# Side-chain changes in a minibinder against a secreted protein

Target, a secreted protein or one domain of it: MTMDEASMVGLMGRVTGAVGPGLVGEVIVRVRGGAEHFLAYPASAKDRIAPGTLVMVMEYLPPRTVYVSAAYDS

Starting binder: DFEFYKKLLKKIFSDKFLQNQLRSMLEILKSKTKKSEIISSIDFLLDKLKNVSESNESKVLEKVKSDPIIRNILKGFYEFIKSQ

This is the structural model for those sequences.
């Protein structure tokens, strides 16, 4: 059973591998009470998001890739 | 769990500091998306935070039942404030 976009979009997570142009980042997202790792790209192509930053999932590309945006300015 | 959201919303709607933190997070996220469903959910929350009242608190709690994006935002905000 794969997670659909409606259940993933809007979920919050934390960056564990730097996200940015030319990078394949990593985030941890809490899904159904558990923490799961996803490959992460910036939702805005020019964004750079450091590890530890709170992010929101803006798009989900199954099976394990998300596009994220920072929930606060750095 | 409905009781989780009920308790969280009561806490948010009674604490101006939390209201300001949530508003700030929502405005930042809104500026970073073009997806209309995310914008719609964010705008609903921002509207209910403009005039904090028991009526608007109840409207958000009711919306939680039908809007998974609002549920996700509130869970994420909870995790954010817990980590502070």

All structures and binding outcomes described here were computed by a model, and none was measured.

## N72V

Given N72V, the model expected greatly diminished binding. In binder helix 5, N72 had hydrogen-bonded to the backbone of target V9 and rested against G10 and L11. The variant could not be docked reliably, plausibly because a valine side chain cannot form that bond.

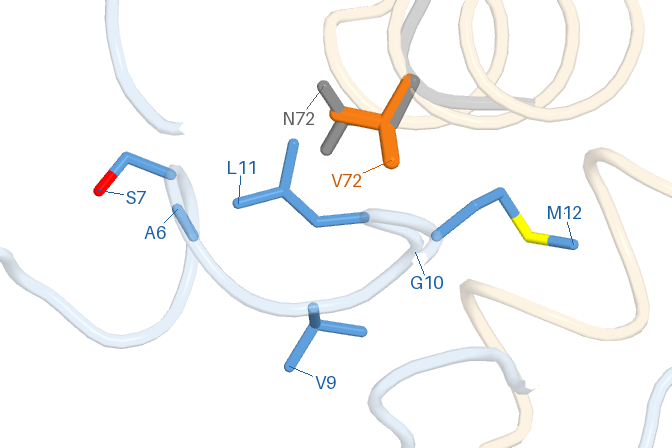
N72V, overlaid on the earlier pose near target V9, G10 and L11, with the old side chain gray, the new orange and target residues blue. Each close-up shows one of several predicted models, with close polar atoms joined by dashes; the description keeps to bonds found in a majority of the models.

## K32L

Predicted binding after K32L was sharply reduced. In binder helix 2, K32 had touched target S69, hydrogen-bonded to the A70 backbone and formed a salt bridge with D73. Leucine can supply neither polar interaction, which may explain why no dependable complex emerged.

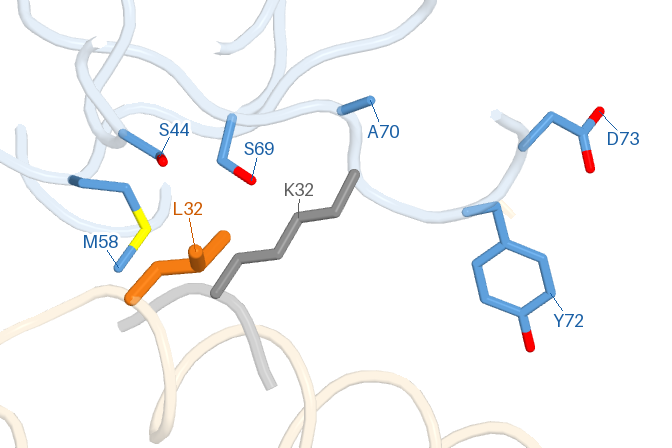
K32L beside target S69, A70 and D73.

## I38L

With I38L, the affinity forecast went up. This binder helix 3 position lay against target V9 and M58 before and after, so leucine's different branching may have fitted that hydrophobic patch better. Elsewhere, binder L29 reached target M58 and binder K32 paired with target D47, although some other contacts lapsed. The change was carried forward.

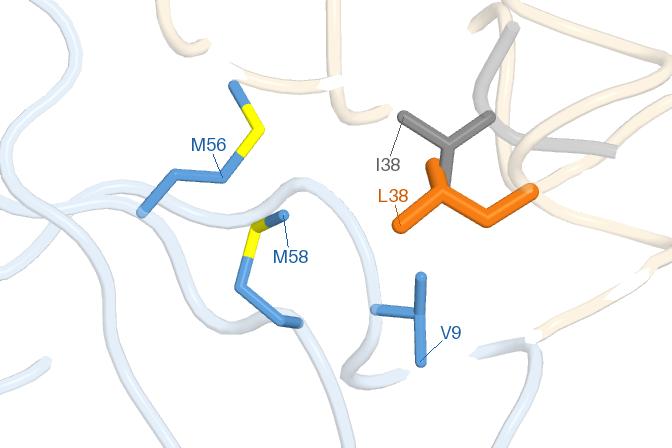
I38L beside target V9, M56 and M58.

## K34E, E37I and L38V

Together, K34E, E37I and L38V were predicted to make the binder stick less tightly. Its loop position 34 made no lasting contact either way, I37 lost glutamate's hydrogen bond to the target M1 backbone, and the shorter V38 only grazed target V9, M56 and M58. Either loss could have contributed, and the I38L design was retained.

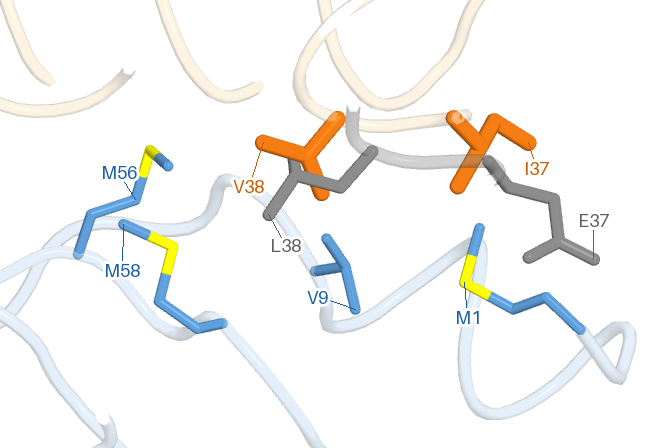
L38V and E37I near target M1, V9, M56 and M58.

## I28F

Given I28F, the model anticipated improved binding. In the best design so far, I28 in helix 2 merely brushed target A70, A71 and D73. Phenylalanine settled against these and Y72, suggesting that its broad ring covered the loop more fully. Binder Q21 also gained a backbone hydrogen bond to target Y72. The change was kept.

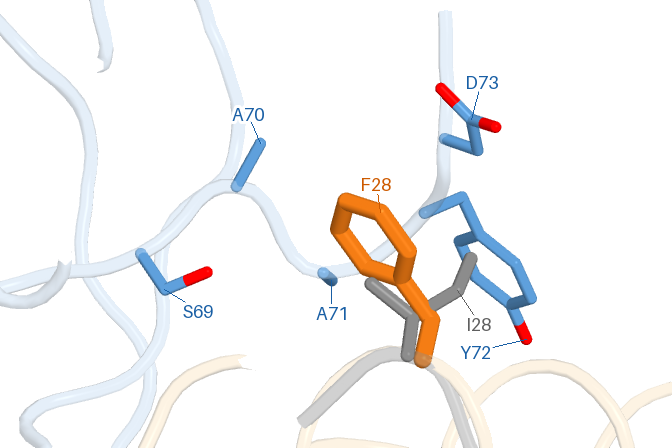
I28F beside target A70, A71, Y72 and D73.

## S41R, P68E and F80V

Modelled binding after S41R, P68E and F80V improved, and all three were carried forward. Binder position 41, in helix 3, remained without a regular partner. In helix 5, position 68 moved from target A6 to S7, while V80 preserved phenylalanine's contacts with target L54 and Y72. Replacing proline may have steadied the helix, but no single change could be credited.

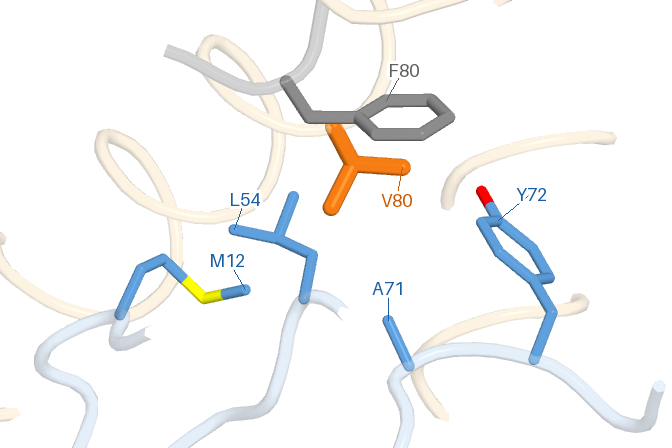
F80V near target L54 and Y72.

## E68Y

With E68Y, computed affinity went down. The binder's new tyrosine kept the contact with target S7 and both touched A6 and hydrogen-bonded to its backbone, while binder I69 lost A6. The ring may have displaced its neighbour from a more useful contact. E68 stayed.

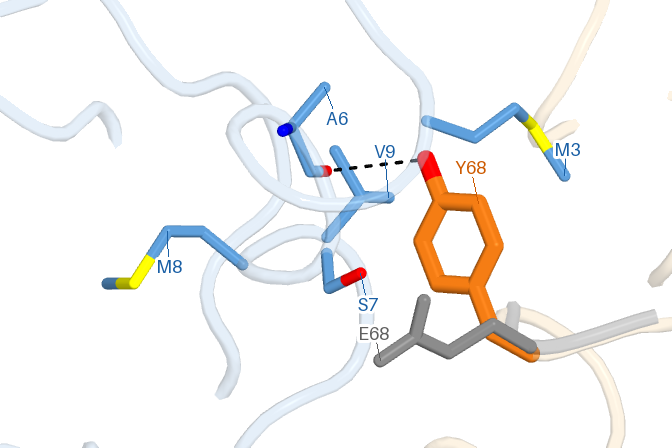
E68Y beside target A6 and S7.

## N72F

Put simply, N72F was expected to make the binder hold far less tightly. The ring still lay against target G10 and L11, but asparagine's hydrogen bonds to the target backbone, by now at both S7 and V9, were gone. As with valine, hydrophobic contact apparently could not replace them.

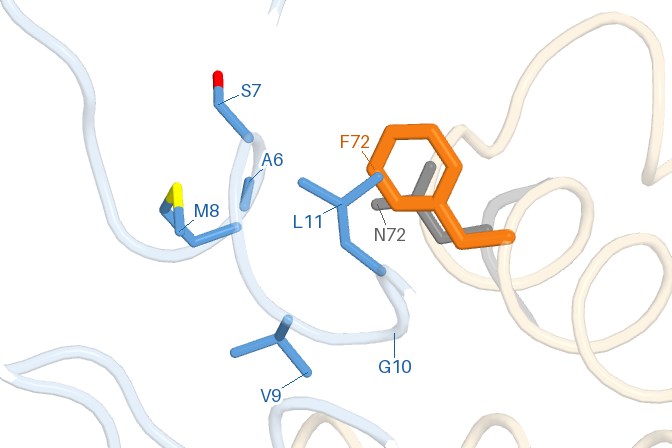
N72F beside target S7, V9, G10 and L11.

## L46I, K50E and S66I

Given L46I, K50E and S66I, the model expected much weaker binding. None of these positions, in binder helices 3 and 4, consistently touched the target before or after. Binder K32 and E79 lost packing against target D47 and M12, respectively. An effect on the binder's fold was possible, but the contacts did not explain so large a decline.

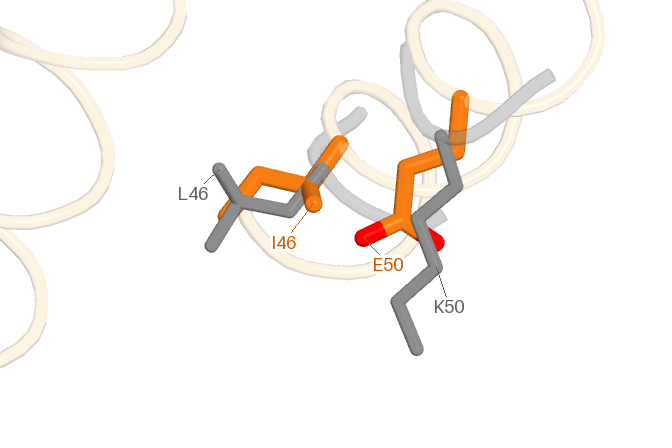
L46I and K50E, with no target residue close enough to draw.

## F28M, K32H and S83V

Predicted binding after F28M, K32H and S83V fell steeply. Of the ring's partners, binder M28 retained only target D73. Binder H32, shorter than lysine and mostly uncharged, lost the salt bridge to target D47, while position 83 stayed marginal. Both helix 2 losses were plausible causes.

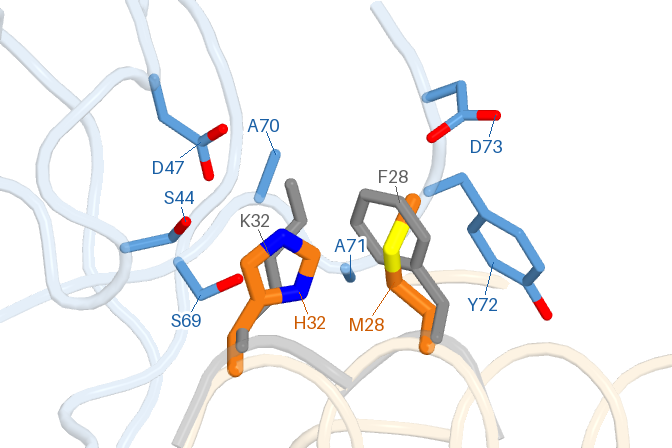
K32H and F28M near target D47, S69, Y72 and D73.

## I42F

With I42F, the affinity forecast stayed essentially flat. In binder helix 3, isoleucine had lacked a stable partner, whereas phenylalanine reached target M56 and M58. Binder L29 already touched both, so the extra packing may have been redundant. The change was not adopted.

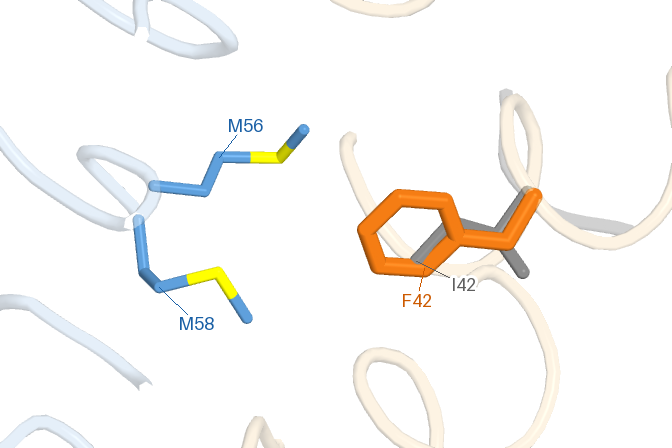
I42F beside target M56 and M58.

## S24F, M25V and F28N

In combination, S24F, M25V and F28N were predicted to loosen the binder's grip greatly. Along its helix 2, F24 still met target Y72, and V25 kept Y72 but lost A71. Binder N28 traded the ring's broad packing for hydrogen bonds to the target backbone at A70 and A71. Reduced hydrophobic coverage was a likely cause, although the changes were not separated.

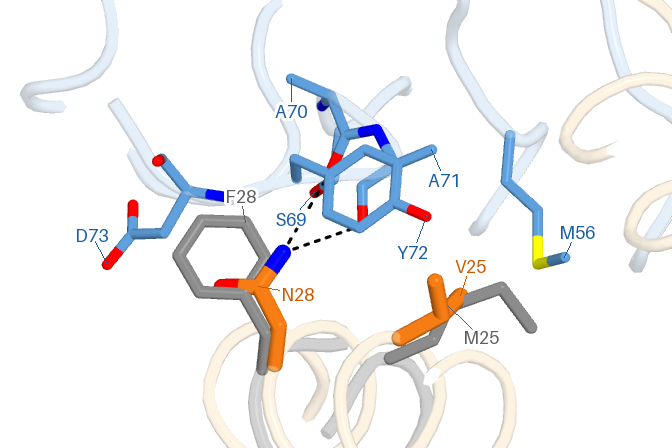
F28N and M25V near target A70, A71 and Y72.

## L29R, K32R and E79D

Given L29R, K32R and E79D, the model anticipated severely diminished binding and found no convincing placement. Binder L29 had rested on target M56 and M58, binder K32 had paired with target D47, and binder E79 had touched target M12. Placing a charged arginine against two methionines seemed the likeliest problem, though the two conservative changes could also have mattered.

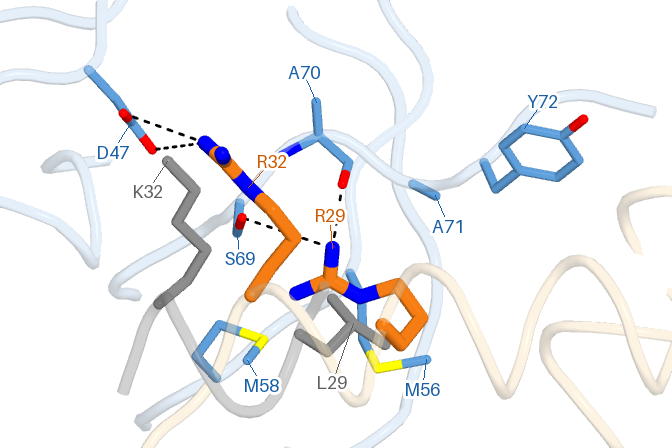
L29R and K32R near target D47, M56 and M58.

## L29I, N72D and S83R

Computed binding after L29I, N72D and S83R was much reduced, and the binder's placement became uncertain. Aspartate at binder position 72 lacks asparagine's hydrogen-bond donor and would bring a charge against the target backbone. This fitted the earlier results there, but altered branching at 29 or arginine at the peripheral position 83 may have contributed.

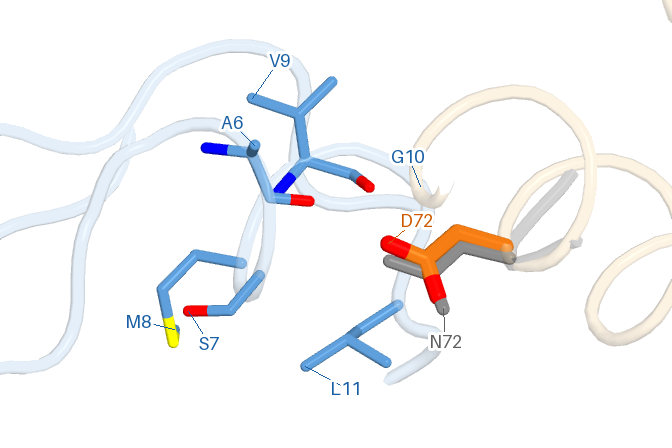
N72D, overlaid on the earlier pose near target S7, V9 and G10.

## F2I

With F2I, predicted affinity remained about level. Neither side chain engaged the target steadily from binder helix 1, consistent with a position outside the interface. F2 was retained.

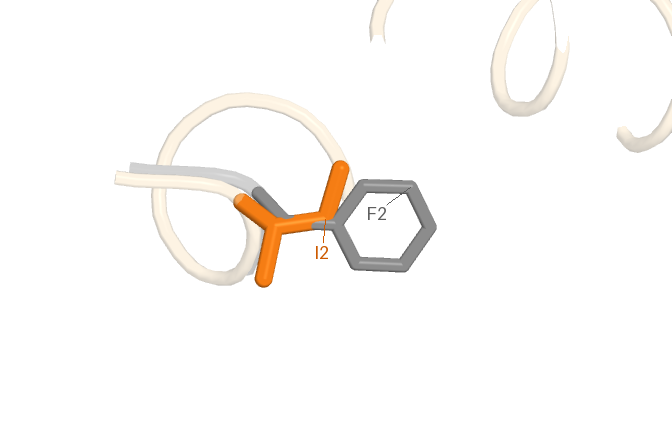
F2I, with no target residue near enough to show.

## K32D, N72H and V80I

Put simply, K32D, N72H and V80I were expected to make the binder stick far less tightly. No trustworthy complex was obtained. In the binder, D32 would face the like charge of target D47, and H72 might not reproduce asparagine's hydrogen-bond geometry. Both looked more disruptive than the mild change at 80, though none was tested alone.

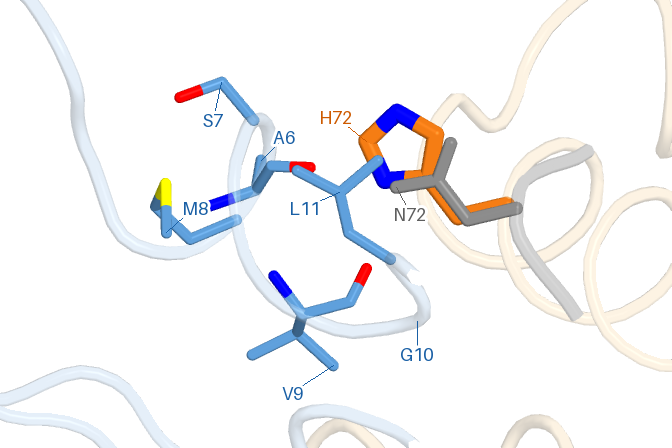
N72H near target S7, V9, G10 and L11.

## I69V

Given I69V, the model expected largely unaltered binding. Valine in binder helix 5 maintained the contacts with target A6 and V9, suggesting that isoleucine's extra carbon added little. The best design so far kept I69.

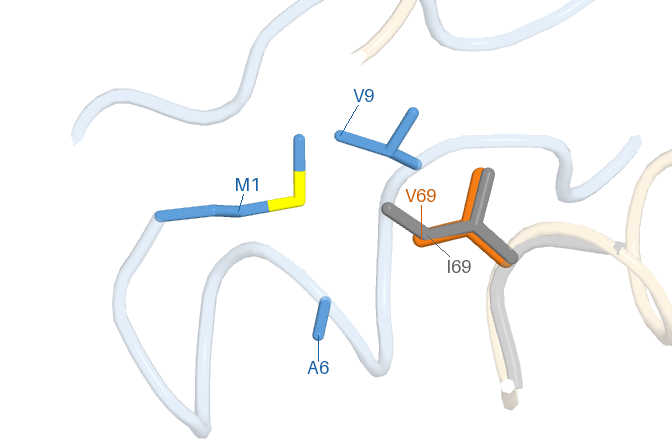
I69V beside target A6 and V9.

## What the target asks of a binder

The best design overall combined I28F, I38L, S41R, P68E and F80V. It was predicted to bind far better than the starting design, with a confidently modelled interface.

Final binder: DFEFYKKLLKKIFSDKFLQNQLRSMLEFLKSKTKKSELISRIDFLLDKLKNVSESNESKVLEKVKSDEIIRNILKGFYEVIKSQ

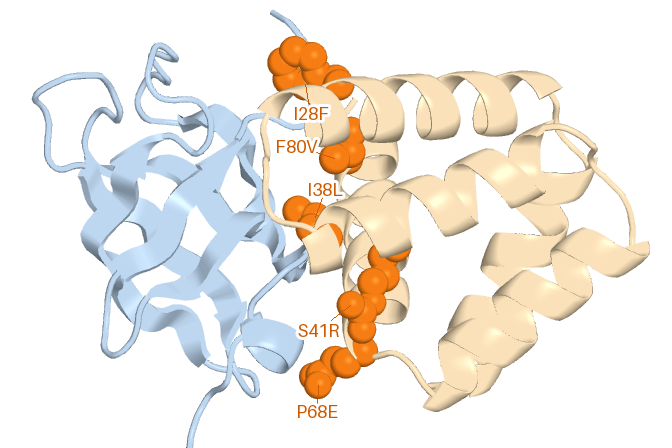
The final complex, with the target pale blue, the binder pale orange and side chains that differ from the start as orange spheres.

The predictions favored hydrophobic packing supported by two polar anchors. Binder L29 and L38 covered target V9, M56 and M58, with leucine preferred to isoleucine at 38, while an aromatic ring at binder position 28 spanned the target loop from A70 to D73. The anchors were binder N72, whose amide bonded to the target backbone at S7 and V9, and binder K32, whose positive charge met target D47. Every variant that replaced either fared far worse in the model. At binder positions 69 and 80, a hydrophobic side chain as small as valine appeared sufficient.

The predictions also argued against tyrosine at binder position 68 and, less certainly because changes came together, against charge at 29, smaller side chains at 28 or 38, and assuming that positions outside the interface are free to vary. Added contacts alone did not ensure stronger predicted binding.